A nanobody against a HEAT repeat domain-containing protein from Nocardioides

The starting design is a nanobody that lays all three CDR loops against a largely helical face of the target, a HEAT repeat domain-containing protein from Nocardioides. All structures and changes in binding described here are computed rather than measured. Numbering is sequential along each chain, not by an antibody scheme.

Target sequence: MRAGTNQFSDPQPTSRAGLAESIEADDPDLISERLIALSLTDVDPDWLTGRSIELASHRSPQVRRAAVVALGHIARVHRAIDADVVLPHLRAMSDDPELAGAAADALDDIEMFAGDVHDRGTDG

Starting design: QVQLVESGGGPVEAGGSLRLSCAASGRYAPAFNMAWFRQAPGKEREFLSVLLSIDGSTSIADSVKGRFTMSRDPAKITVYLQMNGLKPEDTAVYYCAALAYISDPRPVRESDVVDWGQGTQVTVSS

The predicted pose of the binder on its target:
């Protein structure tokens, strides 16, 4: 196989600098690709959570959806997402028709992988 | 978990100006969409303005449009409410709020708020 898919073999989706560059360029395809790719790595989950929350209000529906997907992936990869911060965002995103499906998937990921964030009291 | 601390309130004469500040802290503070609310004695909390973190776009409630302006510092850790042409009916406790997701800068409800500041009192004398 060729060494990498391009001549740089560097600004791959797994770099924080690569994401920052795509945000500066405001390139929705690149932001979405790099955000999702980073969410599946061992990148600092707090840093990426913050980026994802901010990008969820991006003008591009593609970027907004990618941010929601990334939140779910962070929970799946790191099993320690800040649920008190993230859950209210995901619940609000569930009310947006463009995000509802992705938000539901992310909520499932958090429940499944990020530990016991849904501790409700007992009846009675 | 965004900690929010309002400042800049106080007494002011009618027709005067104040600038409220809200310092946000916490590891996600720069990422949150932010809003200002106020609550006059005996009234419900009233939405005043919202600012989206991503692009700084704002929306201002009709009741204060043209007099109040929301802005933020370049580091995204402080939001401001510039209040001009103050009237006695502007007397209230002013609250900064960090928001859950919103798709665009439009009026928000208290149910959209994930963290509140403690409030700062503005008293406008005639």

CDR1 covers the target's Asp46, Gly50 and Val85. CDR2 lies along target residues Glu54 to His58, and framework Lys76 forms a salt bridge with that glutamate. CDR3 reaches the target's Ala56 and the stretch from Pro88 to Leu99.

The first round tries Y101R. This CDR3 tyrosine packs against the target's Ala56, His89, Ala92, Met93, Asp96 and Leu99 and hydrogen-bonds to Asp96. The substitution is predicted to render the binder far less potent. Arginine bonds to the Ala56 backbone but packs only on Ala56 and Met93, probably filling this largely nonpolar pocket poorly while bringing its charge near the target's Arg64.

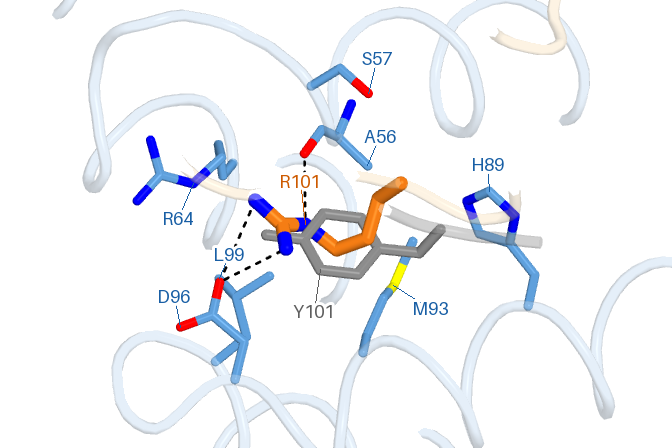
Y101R near target Ala56, Arg64 and Met93, with the old side chain gray, the new orange and target residues blue. Only one of the repeated predictions is pictured each time, with dashes for its possible hydrogen bonds; a bond that most other predictions lack is treated as absent in the text.

Next, R27K/S53G/Y101F alters that tyrosine, an arginine paired with target Asp46, and a serine bonded to target Glu54. The computed verdict is worsened binding. Lys27 pairs with the target's Asp46 and Asp82, and Phe101 retains most of the packing, but the hydrogen bonds to Glu54 and Asp96 disappear. Either loss could contribute.

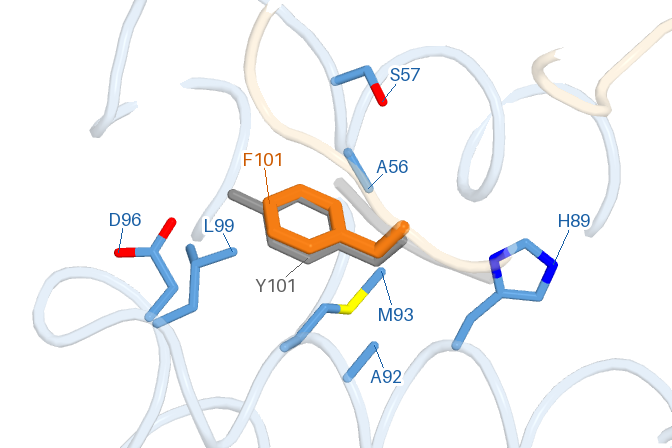
Y101F among target Ala56, Met93, Asp96 and Leu99.

F32Y/S53A/A100L changes a phenylalanine resting on target Val85 and His89, the same serine, and a CDR3 alanine that only grazes the target. In short, better binding is likely, and the set becomes the running best. Tyr32 keeps His89, Ala53 gives up the bond to Glu54, and Leu100 packs on the target's Pro88, His89 and Ala92. The added nonpolar contact is a plausible cause, though no substitution is isolated.

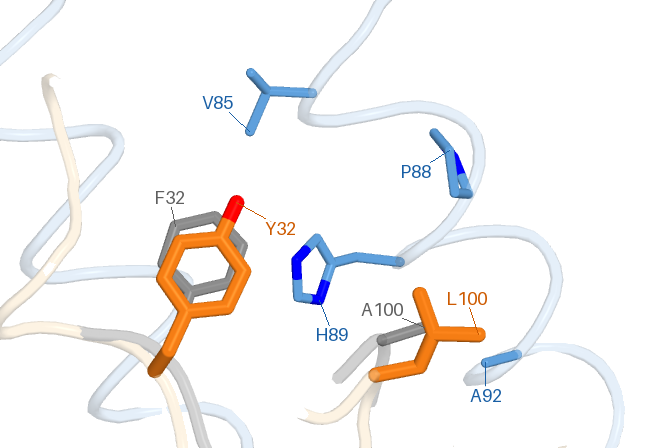
A100L and F32Y beside target Val85, Pro88, His89 and Ala92.

Y101N returns to the tyrosine in the Ala56 pocket. Its predicted effect is to weaken binding greatly. Asparagine touches the target's Ile53, Ala56, His89 and Met93 but loses Ala92, Asp96 and Leu99, again suggesting that the pocket needs a broad ring.

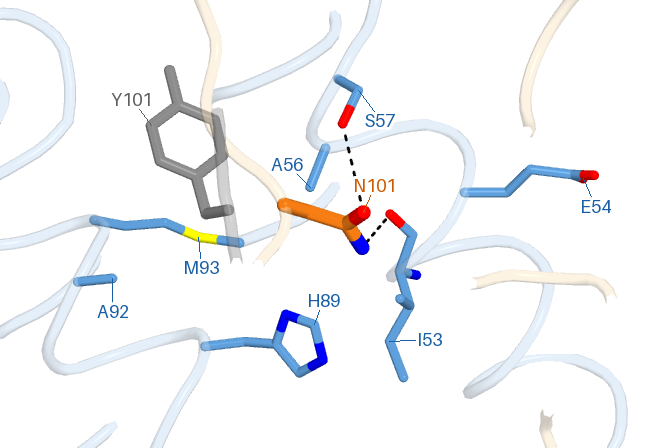
Y101N near target Ile53, Ala56, His89 and Met93.

I54V shortens the CDR2 isoleucine lying on target Glu54, Leu55, Ser57 and His58. In the model it outperforms the running best and is carried forward. Valine touches the same residues, so the contacts do not explain the gain; the smaller side chain may simply fit more easily.

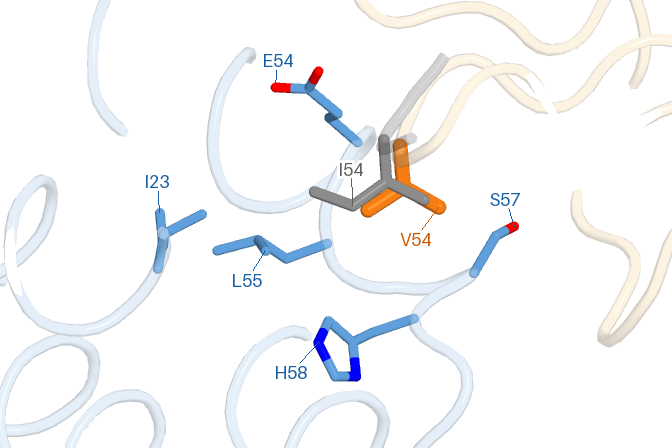
I54V against target Glu54, Leu55, Ser57 and His58.

L100F replaces the leucine now resting on target Pro88 and His89. Relative to the running best, it probably binds much worse. Phenylalanine keeps Pro88 but trades His89 for Ala92, perhaps because a rigid ring adapts less readily to this surface.

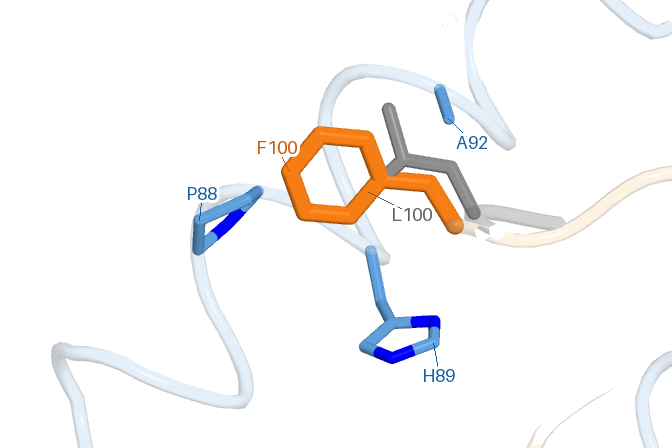
L100F beside target Pro88, His89 and Ala92.

R27H/Y28E/L100I alters that leucine, the arginine paired with target Asp46 and Asp82, and a CDR1 tyrosine that bonds to both and covers target Thr49, Gly50 and Val85. The set is predicted to make the binder far less potent. No reliable pose emerges. Removing a positive charge and adding a negative one beside two aspartates is a likely contributor.

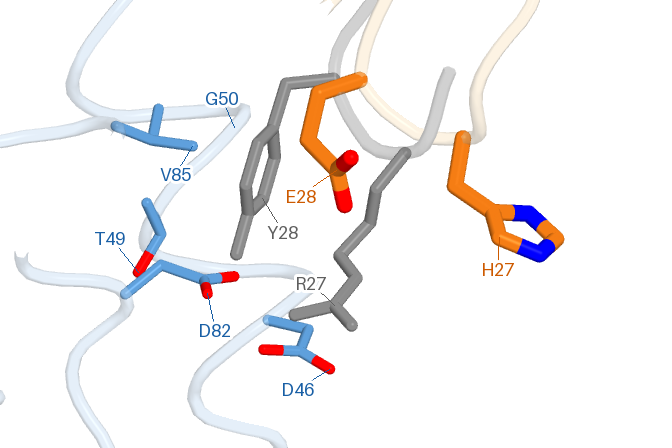
Y28E and R27H, overlaid on the earlier pose, near target Asp46, Asp82 and Val85.

L52G/L100D/Y101R changes a CDR2 leucine that brushes target Ser57, along with the CDR3 pair covering Pro88 and the Ala56 pocket. The predicted verdict is sharply worsened binding. The model cannot place this variant with confidence, plausibly because charges replace two side chains that supplied nonpolar packing.

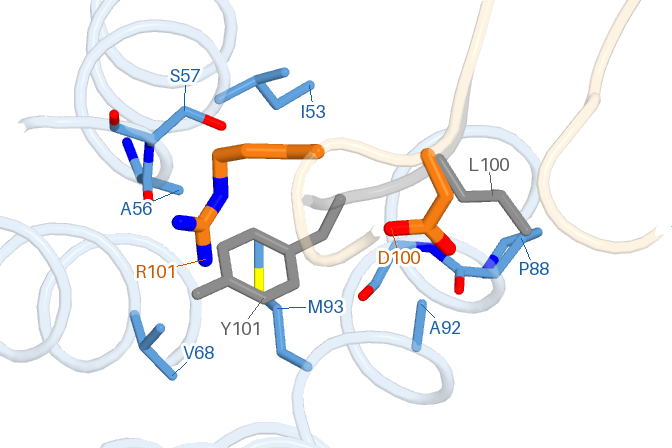
Y101R and L100D, overlaid on the earlier pose, near target Ala56, Pro88 and Met93.

V54I/S103D restores isoleucine over target Glu54 to His58 and replaces a CDR3 serine lying loosely by target Ser57, Arg64 and Asp96. Put briefly, much worse binding is likely. Ile54 now touches the target's Ile23 and Leu55, while Asp103 sits near Asp96. Since earlier designs accommodated isoleucine, repulsion between the aspartates is a reasonable suspect.

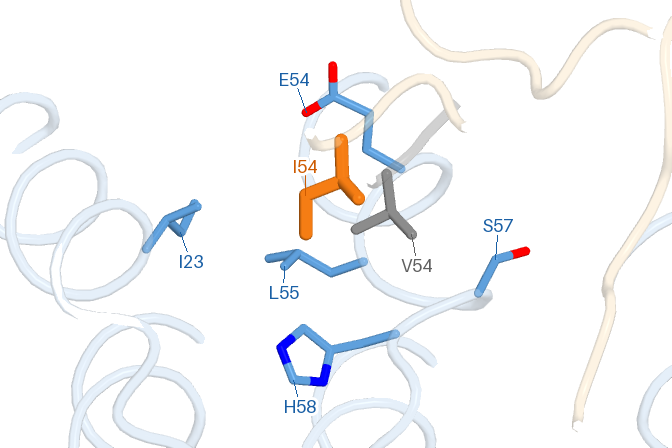
V54I near target Ile23, Glu54, Leu55 and His58.

R27K/Y28F/L100F revisits the CDR1 pair at target Asp46 and Asp82 and the leucine on Pro88 and His89. Together they are expected to weaken binding. The salt bridges and packing persist, but Phe28 lacks the hydroxyl for bonding to the aspartates. Phe100 keeps His89 here, which may be why the loss is milder than with L100F alone.

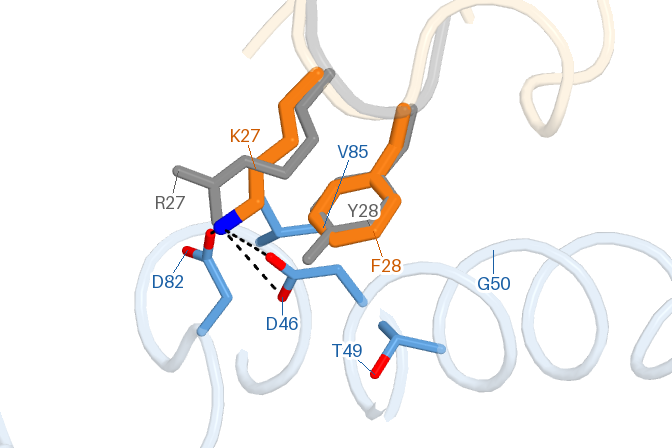
Y28F and R27K beside target Asp46, Asp82 and Val85.

R109S/V114A changes two CDR3 residues that make no stable target contact in the running best. The variant is computed to outperform that design and replaces it. Neither new residue engages the target, so the contacts offer no explanation, although an effect on loop shape is possible.

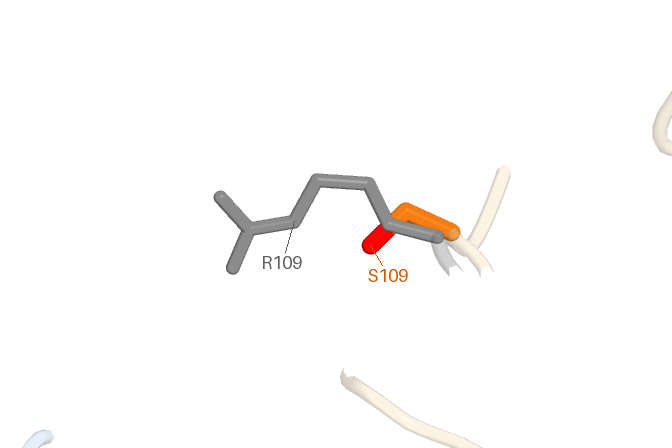
R109S, with no target residue close enough to be drawn.

Y28N/Y101N exchanges the tyrosines at target Asp46 and in the Ala56 pocket. Compared with the running best, it probably binds far worse. The pose becomes uncertain, presumably because small amides cannot replace the packing of two rings.

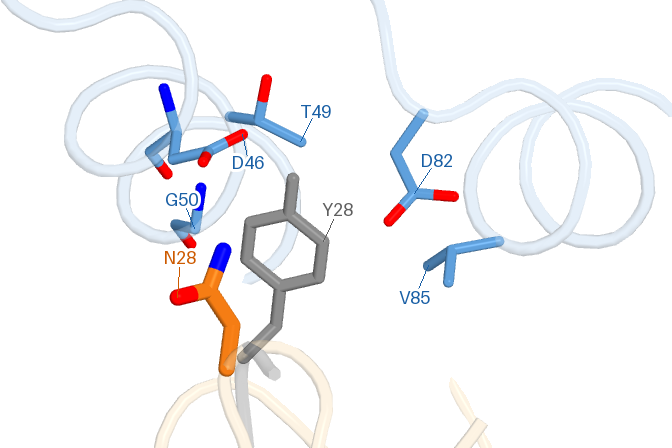
Y28N, overlaid on the earlier pose, near target Asp46, Gly50 and Val85.

L99F enlarges a CDR3 leucine that only skims target His89. It is predicted to leave the binder less potent. The phenylalanine finds no lasting contact, although the binder's Leu100 gains target Ala92 and its Ser103 gains Arg64. These contacts do not account for the decline.

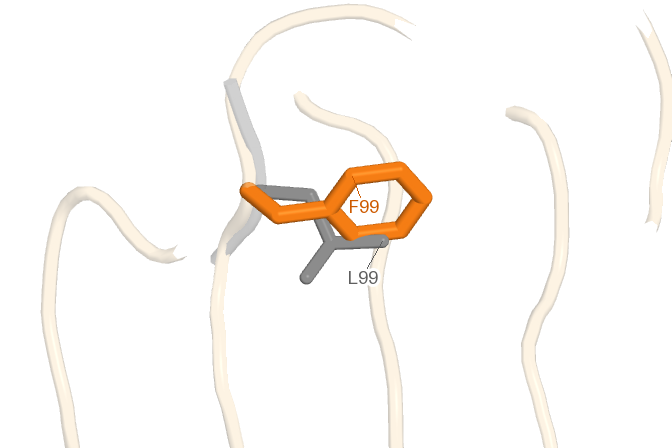
L99F, with no target residue near enough to appear.

Y32A/Y101R replaces the tyrosines on target His89 and in the Ala56 pocket. The modelled verdict is greatly worsened binding. Ala32 loses its contact, and Arg101 again lies near target Arg64 with reduced packing. It does form a salt bridge with Asp96, which apparently cannot offset the loss of both rings.

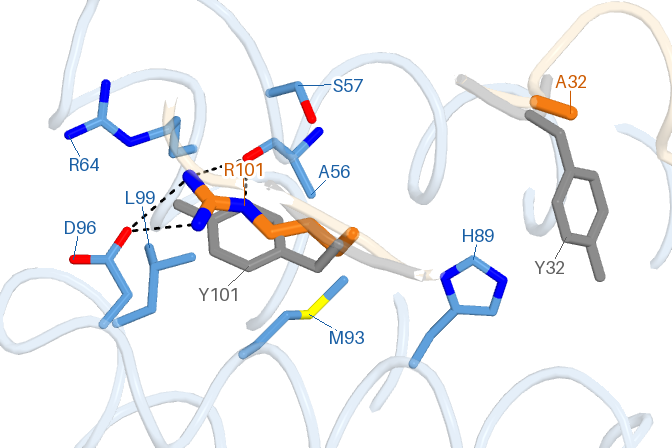
Y101R and Y32A near target Arg64, His89, Met93 and Asp96.

L100R/Y101F alters the leucine on target Pro88 and His89 and the neighbouring pocket tyrosine. In brief, worse binding is likely. Arg100 keeps only Pro88, while Phe101 preserves the packing without the bond to Asp96. Both sets containing Phe101 lose less than any with arginine or asparagine there, consistent with the ring mattering most.

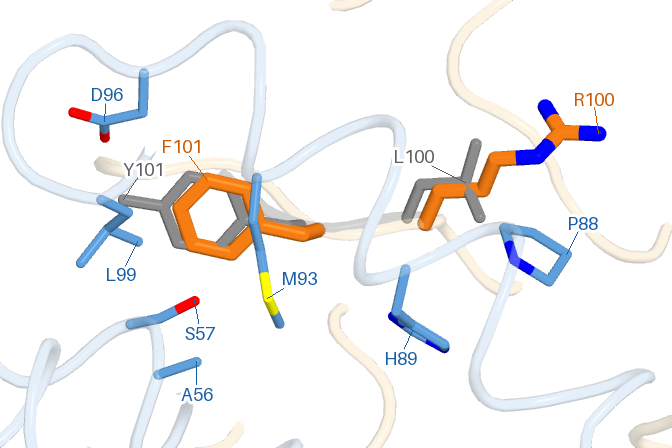
Y101F and L100R near target Pro88, His89, Met93 and Asp96.

Y28G/V54S/L99M changes the tyrosine at target Asp46, the valine over Glu54 to His58, and the leucine skimming His89. The expected effect is to weaken binding severely. No dependable pose is found, perhaps because CDR1 and CDR2 lose packing at once.

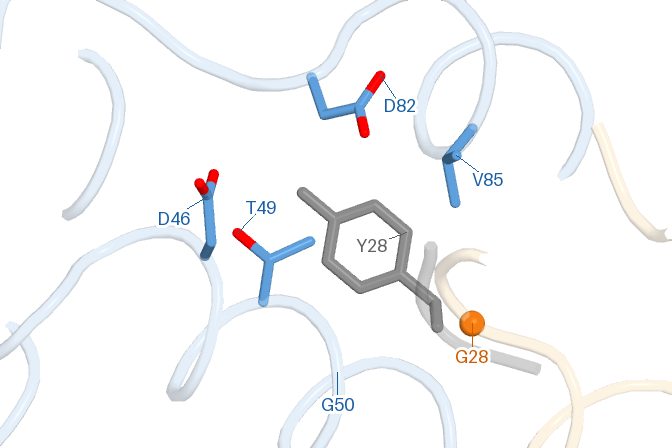
Y28G near target Asp46, Thr49, Gly50 and Val85.

N33S shortens a CDR1 asparagine that hydrogen-bonds to target Ser57. It roughly matches the running best in predicted binding and is not kept. Serine makes no stable contact, suggesting that this bond contributes little.

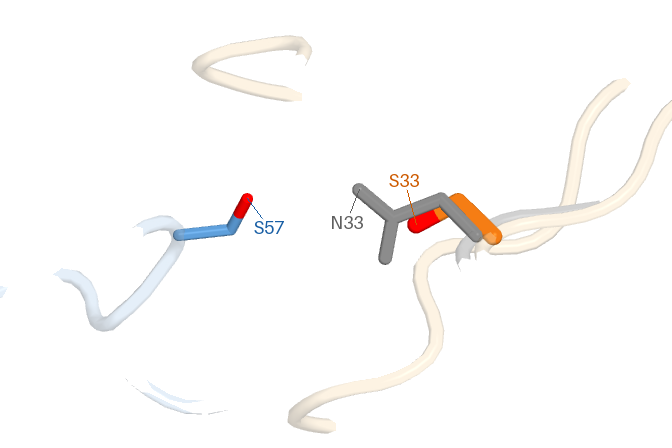
N33S beside target Ser57.

R27L/L99F/S103T replaces the arginine paired with target Asp46 and Asp82, the leucine near His89, and the serine near Asp96. Against the running best, it probably binds much worse. The binder adopts a different pose, with Leu27 on target Pro13 and Thr103 on target Val69. Losing the salt bridges may help dislodge it, though the three effects cannot be separated.

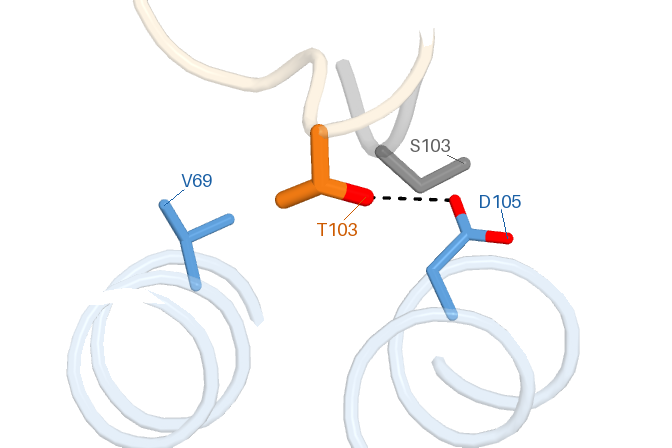
S103T near target Val69 and Asp105, with the old binder overlaid on the new pose.

The best design overall carries F32Y/S53A/I54V/A100L/R109S/V114A. It is predicted to bind far better than the starting design, through a confidently modelled interface.

Final design: QVQLVESGGGPVEAGGSLRLSCAASGRYAPAYNMAWFRQAPGKEREFLSVLLAVDGSTSIADSVKGRFTMSRDPAKITVYLQMNGLKPEDTAVYYCAALLYISDPRPVSESDVADWGQGTQVTVSS

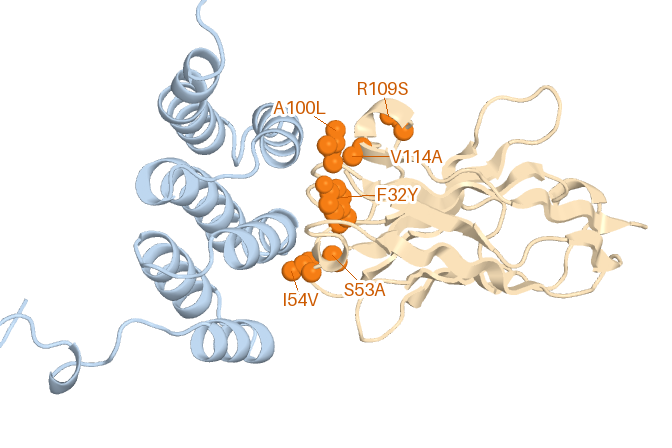
The final complex, with the target pale blue, the binder pale orange and side chains differing from the start as orange spheres.

For this target, the predictions favor tyrosine at binder position 101, with its ring against Ala56, Ala92, Met93 and Leu99 and its hydroxyl at Asp96. They also favor a positive residue at 27 and tyrosine at 28, facing the target's Asp46 and Asp82, although these were changed only in combinations. Leucine at 100 suits the target's Pro88 and His89, with an aromatic residue at 32 alongside, and valine at 54 suits the stretch from Glu54 to His58. The binder's Lys76 salt bridge and Ile102 backbone bond remain in the final interface but were not tested directly, while the hydrogen bonds from positions 33 and 53 appear dispensable.

The predictions argue against arginine or asparagine at 101 and phenylalanine at 99 or 100. Less certainly, they also disfavor shrinking the side chain at 28 and placing acidic residues beside the target's aspartates.